# A lab notebook on a three-helix minibinder and an aromatic, charge-lined site

The most distinctive residue of this site is a tryptophan, a broad aromatic surface on a strand, with phenylalanines and both acidic and basic side chains among its neighbors. It belongs to a DUF861 domain-containing protein from Rhodanobacteraceae, the target here. The partner was a minibinder of 63 residues, with three helices joined by loops.

Target sequence: MPNTLNFANNSVEPETDHPRPDRLLKGNPKRTTWLHYQNPTGEVFAGVWSCEVGAWRIEMGEREDEHFFVTEGACVLTGDDGTAVSCKAGESLVIPAGFKGVFEVTEPLTKHFMIVDRAG

Starting binder sequence: NNETAHERAYREMVEALAEYLSPEEAEAEADAILDVVNRSPQFSAGQVRARLERVLERLRRAQ

Predicted starting complex, target first:
């Protein structure tokens, strides 16, 4: 029987990493992920993420969309066509399926995210 | 020696896949999963595990 989940009342062990060197453009930011929720089919993922200042290339899958809300800091996403969209504390952003570009963290960032990665 | 999350994910995937695949095939499949997940803005062990389980289900049905 599924229940609702408040991240504030849920304890998870965080995972840390850095962007792969072959995708890294600026800095070497430490990224930290608290994965609070994953649905039974492994298609919906939700949690909290933080990241130091830096930039790296990203490529979203054809079926992979992300919404996030920034609680601290700032970022800029620049598509391969050169279009840049910023997002700072108090704002939300959608990274749509198929997006290719650069994720740049300009001020140490915390975001609350949901990723939908559809199998079919 | 401290193992990164990436290194641990790789090793665990190869071990699980080796039940069904040759060592070379298991390594190639694990590399493919990690390559897809590492392209996203953030690494998610959950996405890795979900993708691995889908591969394992296909392999079990093929037996």
């Amino acid at each position: 029987m599924p229940n609702t989940l408040n991240f504030a009342n849920n304890s998870v062990e965080p995972e840390t990493d850095h962007p792969r060197p072959d995708r890294l453009l600026k800095g070497n930011p430490k990224r930290t992920t608290w994965l609070h929720y994953q649905n039974p089919t492994g298609e919906v993922f939700a949690g909290v993420w933080s990241c130091e200042v830096g930039a790296w290339r990203i490529e979203m899958g054809e079926r992979e969309d992300e919404h996030f809300f920034v609680t601290e800091g700032a970022c800029v996403l620049t598509g391969d066509d050169g279009t840049a969209v910023s997002c700072k504390a108090g704002e939300s952003l959608v990274i749509p399926a198929g997006f290719k570009g650069v994720f740049e963290v300009t001020e140490p960032l915390t975001k609350h995210f949901m990723i939908v990665d559809r199998a079919g | 020696n401290n193992e990164t999350a990436h290194e641990r994910a790789y090793r665990e995937m190869v071990e699980a896949l080796a039940e069904y695949l040759s060592p070379e095939e298991a390594e190639a499949e694990a590399d493919a999963i990690l390559d897809v997940v590492n392209r996203s803005p953030q690494f998610s062990a959950g996405q890795v595990r979900a993708r691995l389980e889908r591969v394992l289900e296909r392999l079990r049905r093929a037996q």

The tryptophan is target Trp49. In the starting design, binder Gln42, in the loop before helix 3, packed against it. Structures and changes in binding alike were computed, never measured. Each mutant was built on the working design, which was replaced only when a mutant was predicted to bind better.

## 1. Alanine in place of Arg54

This mutation in binder helix 3 was predicted to strengthen binding, and the mutant became the working design. Arg54 had packed on target Ala119; Ala54 made no lasting contact with the target. Elsewhere, binder Gln42 gained a hydrogen bond to target Trp49 but no longer packed on target Ile115. The lost contact does not explain the gain.

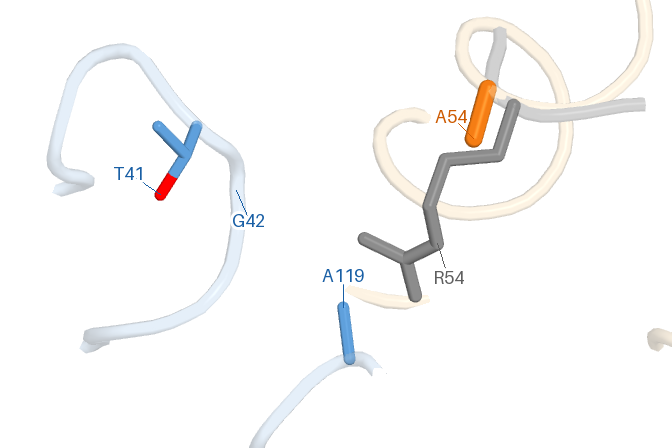
Alanine in place of binder Arg54, with the old side chain gray, the new one orange, and target Thr41, Gly42 and Ala119 blue. Dashes in these pictures mark polar contacts in a single prediction; the description keeps to bonds found in a majority of the models.

## 2. Asparagine in place of Phe43

With this loop mutation the design became a far poorer predicted binder, and it was not kept. Phe43 had made only marginal contact with target Asp17, Arg31 and Thr33. The mutant's modelled placement was too uncertain for its contacts to be read. A likely reason for the drop is the loss of a large aromatic side chain to a small polar one.

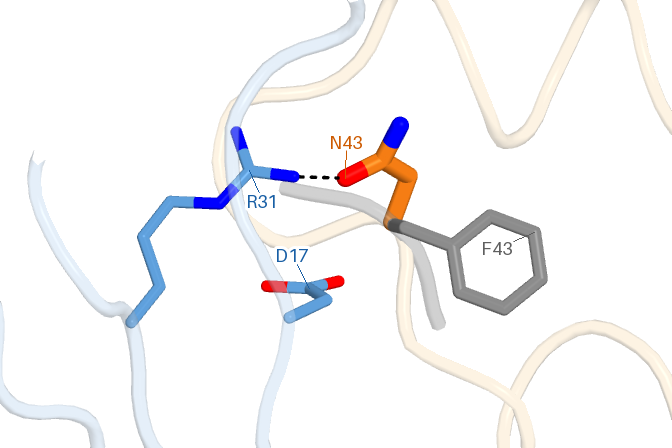
Asparagine in place of binder Phe43, shown with target Asp17 and Arg31.

## 3. Aspartate in place of Asn38

Predicted binding was essentially unchanged by this mutation in helix 2, so the working design stayed as it was. Asn38 had packed on target Arg20. Asp38 kept that packing, added salt bridges with target Arg20 and Arg23, and made a backbone hydrogen bond to Arg23. The new charge pairing suits two arginines, but binder Gln42 lost its hydrogen bond to target Trp49, which may have offset it.

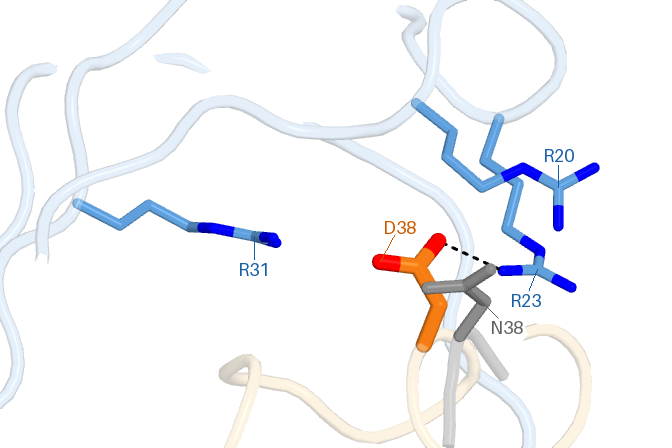
Aspartate in place of binder Asn38, shown with target Arg20, Arg23 and Arg31.

## 4. Serine in place of Ala45 and histidine in place of Gln47

Together, these two helix 3 mutations were predicted to weaken binding greatly, and the mutant was set aside. Gln47 had packed on target Phe45 and hydrogen-bonded to target Glu64, while Ala45 had only grazed target Glu15. The mutant had no dependable modelled pose, so neither new side chain's contacts could be read, and the pair alone could not show which mutation did the harm.

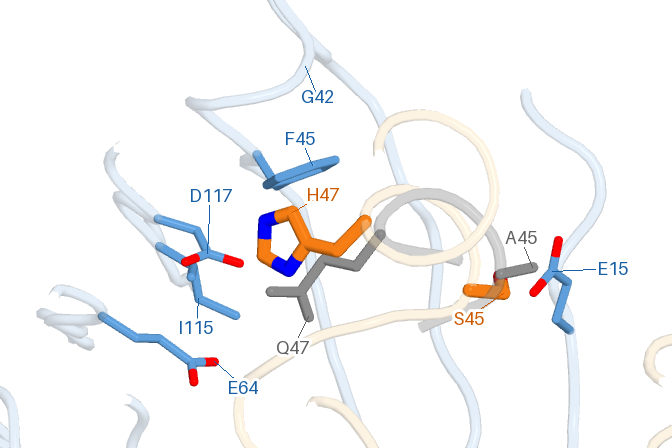
Serine in place of binder Ala45 and histidine in place of binder Gln47, laid onto the earlier design's pose, with target Glu15, Gly42, Phe45, Glu64, Ile115 and Asp117.

## 5. Histidine in place of Gln47

Tested alone, this mutation also gave a far poorer predicted binder, and the working design stood. Histidine by itself was therefore enough for a large loss in this background; what serine at position 45 added remained unknown. Once more the pose was too unsure to show what replaced Gln47's contacts with target Phe45 and Glu64, so the cause stayed open.

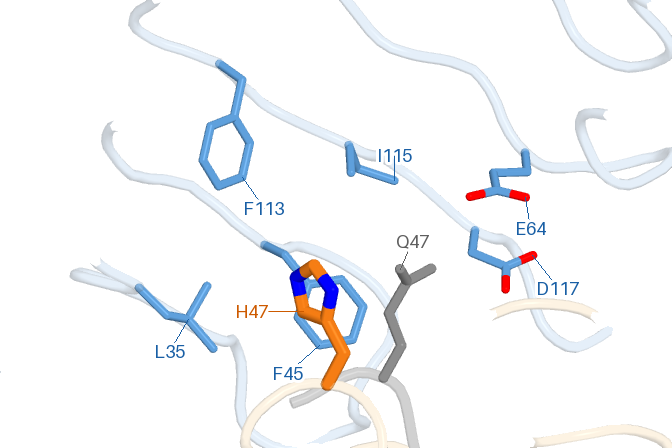
Histidine in place of binder Gln47, shown with target Leu35, Phe45, Glu64, Phe113, Ile115 and Asp117.

## 6. Glycine in place of Arg39 and arginine in place of Ala54

This double mutant was predicted to strengthen binding by a large margin and became the working design. In helix 2, Arg39 had formed a salt bridge with target Glu59 and packed on target Arg23 and Glu59; Gly39 kept only the backbone-to-backbone hydrogen bond with Glu59. In helix 3, the restored Arg54 packed on target Ala119, and its side chain hydrogen-bonded to the backbone of target Gly42 and Asp117. Removing a positive charge near target Arg23 may have helped, but the two mutations were not separated.

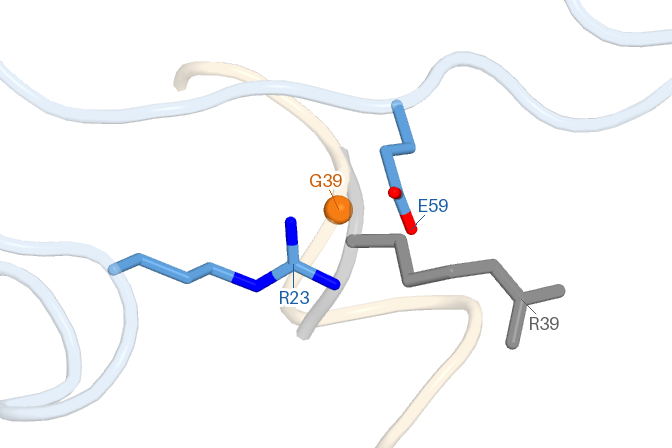
Glycine in place of binder Arg39, shown with target Arg23 and Glu59.

## 7. Histidine in place of Gln47

On the new background, this mutation gave a better predicted binder, and it was carried forward. Gln47 had packed on target Phe45 and hydrogen-bonded to target Glu64 and Asp117. His47 kept the packing and the bond to Asp117 but gave up the one to Glu64. An aromatic ring is a reasonable partner for Phe45, though that alone cannot explain the opposite result earlier; the background evidently mattered.

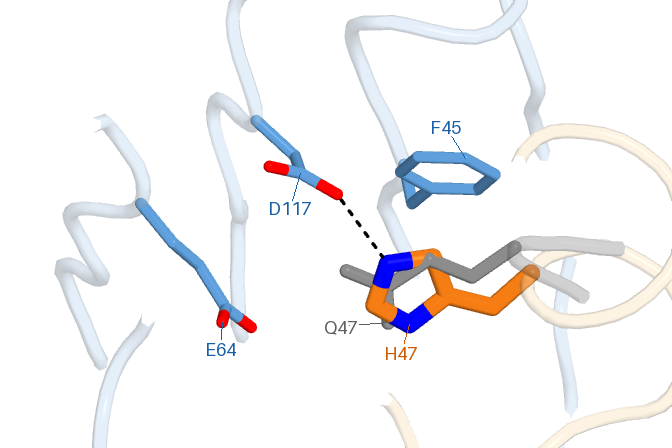
Histidine in place of binder Gln47, shown with target Phe45, Glu64 and Asp117.

## 8. Tyrosine in place of Gly39

Here the mutation was predicted to weaken binding, and Gly39 was retained. Tyr39 kept the backbone-to-backbone hydrogen bond with target Glu59 and added packing on target Arg23, Ile58 and Glu59. By contacts alone it looked richer, so they do not explain the loss; the bulk of the new side chain may have carried a cost they do not show.

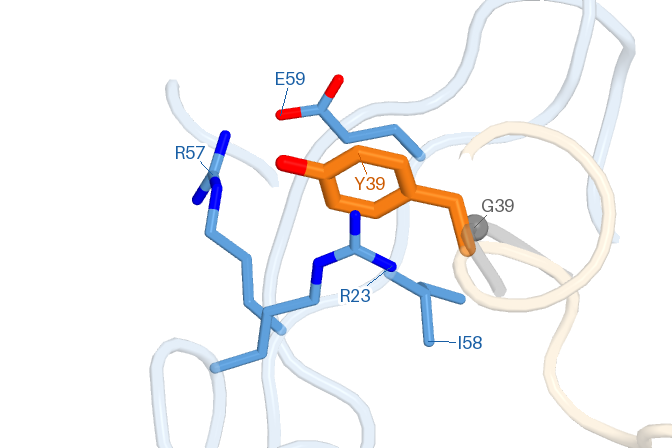
Tyrosine in place of binder Gly39, shown with target Arg23, Arg57, Ile58 and Glu59.

## 9. Tryptophan in place of Asp35 and glutamate in place of Pro41

The double mutant was a much poorer predicted binder and was dropped. In helix 2, Asp35 had formed a salt bridge with target Arg20; Trp35 instead packed on target Arg20, Asp22 and Arg23 and hydrogen-bonded to target Glu59. In the loop, Pro41 had packed on target Ile58, Met60 and Phe103. Glu41 kept Ile58 and Phe103, lost Met60, and paired with target Lys111, but lay near the like charge of target Glu66. Losing the acid that faced Arg20 may have contributed, yet the two mutations cannot be told apart.

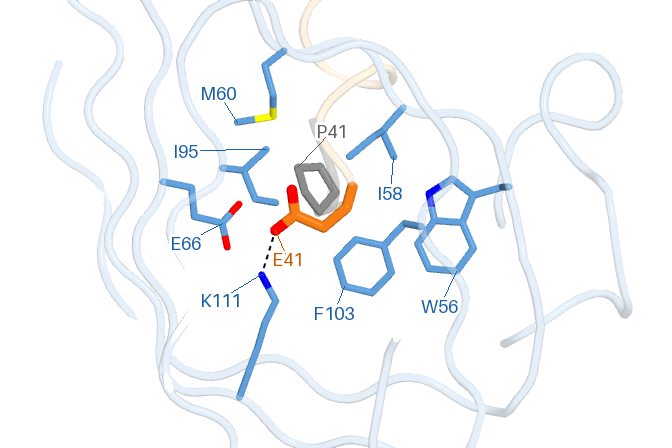
Glutamate in place of binder Pro41, shown with target Trp56, Ile58, Met60, Glu66, Ile95, Phe103 and Lys111.

## 10. Aspartate in place of Asn38

Retested on the newer background, this mutation again left predicted binding about level, and Asn38 stayed. Its packing on target Arg20 gave way to a salt bridge with the same residue. One favorable contact seems to have been traded for another.

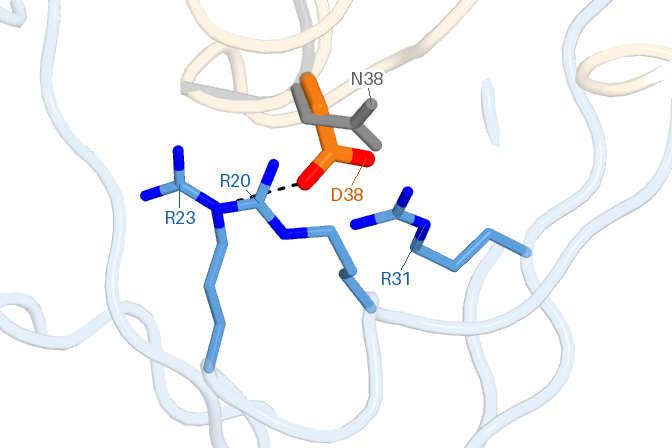
Aspartate in place of binder Asn38, shown with target Arg20, Arg23 and Arg31.

## 11. Alanine in place of Gln42

This loop mutation made for a poorer predicted binder, and Gln42 was kept. Gln42 had packed on target Trp49 and Phe113 and hydrogen-bonded to target Glu66 and Lys111. Ala42 still packed on both aromatics but lost both hydrogen bonds. The missing polar group is the likeliest reason, although binder Pro41 also lost its backbone hydrogen bond to target Arg31.

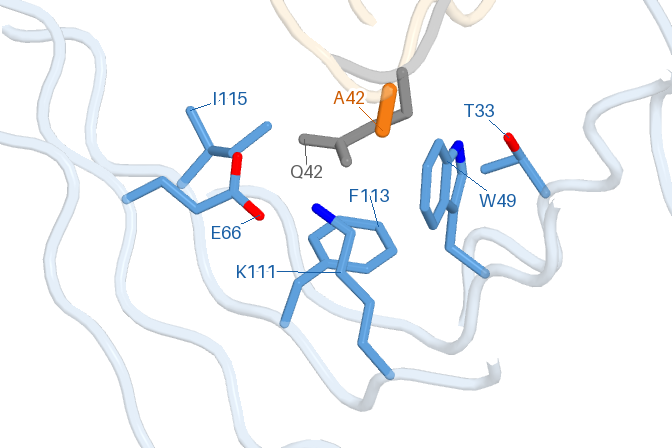
Alanine in place of binder Gln42, shown with target Thr33, Trp49, Glu66, Lys111, Phe113 and Ile115.

## 12. Glycine in place of Gln42

With glycine at the same position, binding was predicted to weaken severely, and the working design was unchanged. Gly42 lost the hydrogen bonds to target Glu66 and Lys111 and also the packing on target Trp49 and Phe113, leaving only marginal contact with Trp49, Asp17 and Arg31. Having no side chain probably cost more here than having a short one.

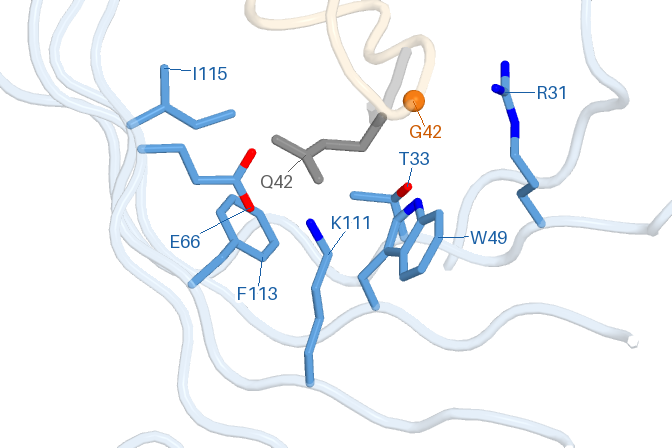
Glycine in place of binder Gln42, shown with target Arg31, Thr33, Trp49, Glu66, Lys111, Phe113 and Ile115.

## 13. Alanine in place of Arg51

This helix 3 mutation was predicted to weaken binding greatly, and Arg51 remained. The arginine had formed a salt bridge with target Asp117; Ala51 made no lasting contact. Loss of that charge pair is the plainest explanation.

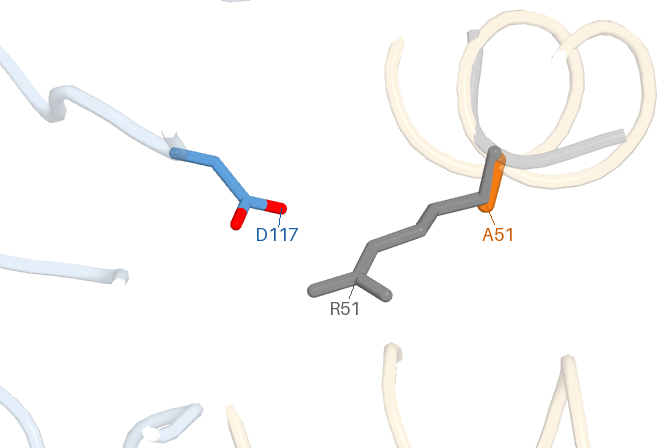
Alanine in place of binder Arg51, shown with target Asp117.

## 14. Leucine in place of Arg54

The leucine mutant was a poorer predicted binder and was not carried forward. Arg54 had formed a salt bridge with target Asp117, packed on Asp117 and Ala119, and hydrogen-bonded through its side chain to the backbone of target Gly42 and Asp117. Leu54 kept only the packing on Ala119. Leucine offers size without charge or hydrogen bonding, which probably suits the acidic neighbor less well.

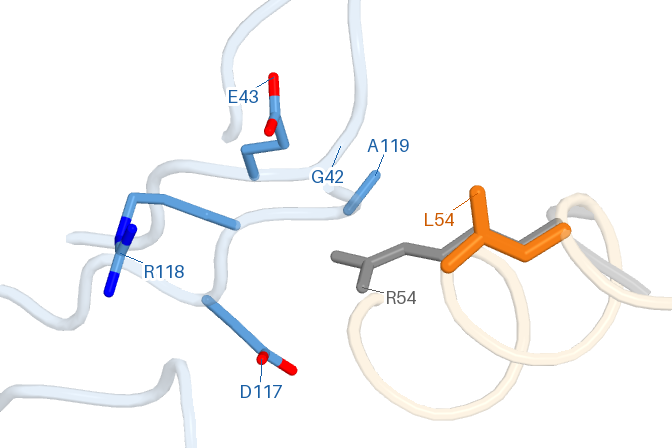
Leucine in place of binder Arg54, shown with target Gly42, Glu43, Asp117, Arg118 and Ala119.

## 15. Alanine in place of Met13

This mutation in helix 1 was predicted to strengthen binding, and the mutant became the working design. Neither Met13 nor Ala13 made lasting contact with the target. Binder His6 did gain packing and a hydrogen bond to target Asp17, but how a change at position 13 would bring that about is not clear from the contacts.

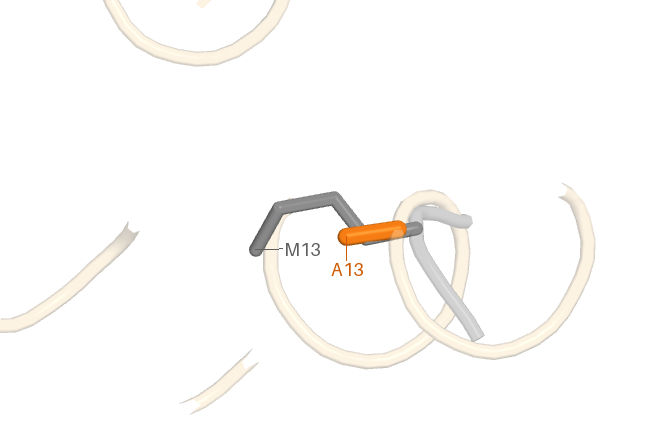
Alanine in place of binder Met13, with no target residue close enough to be drawn.

## 16. Isoleucine in place of Ala5 and alanine in place of Ser44

Together, these mutations gave a better predicted binder, which became the working design. In helix 1, Ala5 had only skimmed target Thr16, whereas Ile5 packed on target Glu15 and Asp17. In the loop, residue 44 stayed at the margin of target Glu15, Thr33 and Leu35 before and after. The larger side chain at position 5 may have helped by covering more surface, but the two mutations were not tested apart.

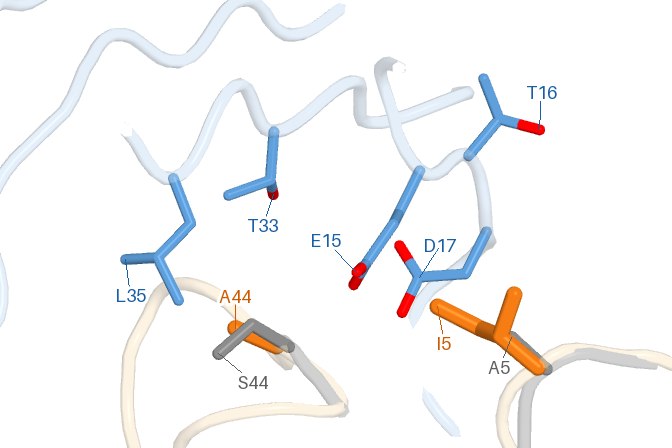
Isoleucine in place of binder Ala5 and alanine in place of binder Ser44, shown with target Glu15, Thr16, Asp17, Thr33 and Leu35.

## 17. Glutamate in place of Arg51

Reversing the charge at this position produced a far poorer predicted binder, and the mutant was rejected. Arg51's salt bridge with target Asp117 was replaced by two like charges close together. Repulsion is the likely reason; binder Arg54 also lost its hydrogen bond to the backbone of Asp117.

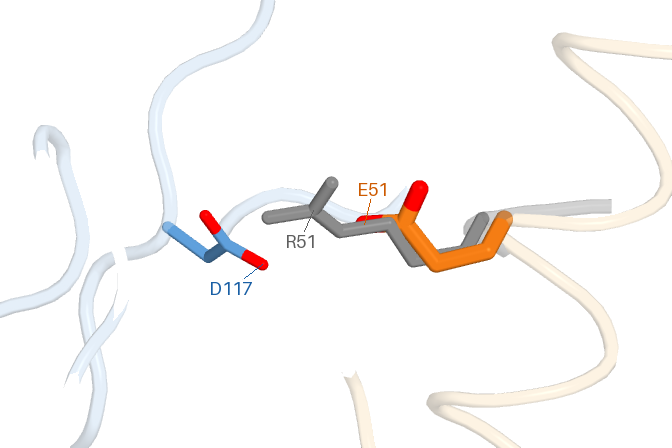
Glutamate in place of binder Arg51, shown with target Asp117.

## The overall best design

The best design was the mutant carrying Ile5 and Ala44, along with the earlier Ala13, Gly39 and His47. Position 54 had returned to its original arginine. It was predicted to bind far better than the starting design, with a confidently modelled interface.

Final binder sequence: NNETIHERAYREAVEALAEYLSPEEAEAEADAILDVVNGSPQFAAGHVRARLERVLERLRRAQ

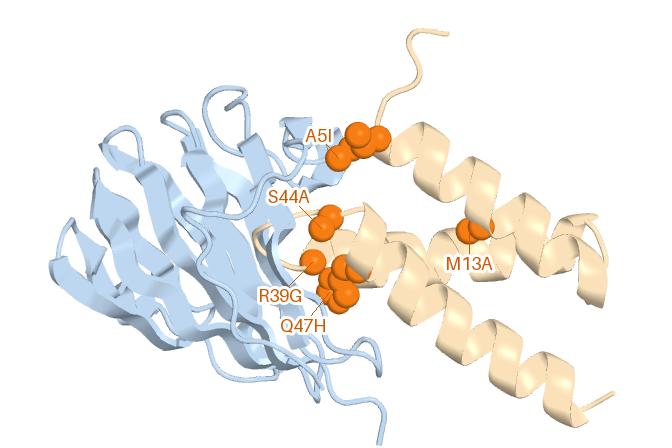
The whole final complex, with the target pale blue, the binder pale orange, and side chains that differ from the start as orange spheres.

## What this target wants from a binder

The predictions favored a positive charge facing target Asp117. Arg51 was the clearest case: both alanine and glutamate there were far poorer. Arg54 served the same acid in the later background, where leucine was poorer, but alanine had been preferred at 54 while Arg39 was still present, so its value depended on context.

Beside target Trp49 and Phe113, position 42 favored a side chain that could both pack and hydrogen-bond to target Glu66 and Lys111. Glutamine did so; alanine was poorer and glycine poorer still. Phenylalanine was favored over asparagine at position 43, despite its slight contacts.

At position 47, histidine was favored only after positions 39 and 54 had changed, and glutamine before that. Glycine at 39 was preferred to tyrosine, though its first gain came jointly with Arg54. Position 38 tolerated asparagine or aspartate near target Arg20.

Some lessons stay tentative. Ile5 and Ala44 helped as a pair, Trp35 and Glu41 hurt as a pair, and the gain from Ala13 had no clear source at the interface. What the predictions most clearly advised against was losing or reversing the charge at position 51, or stripping the side chain from position 42.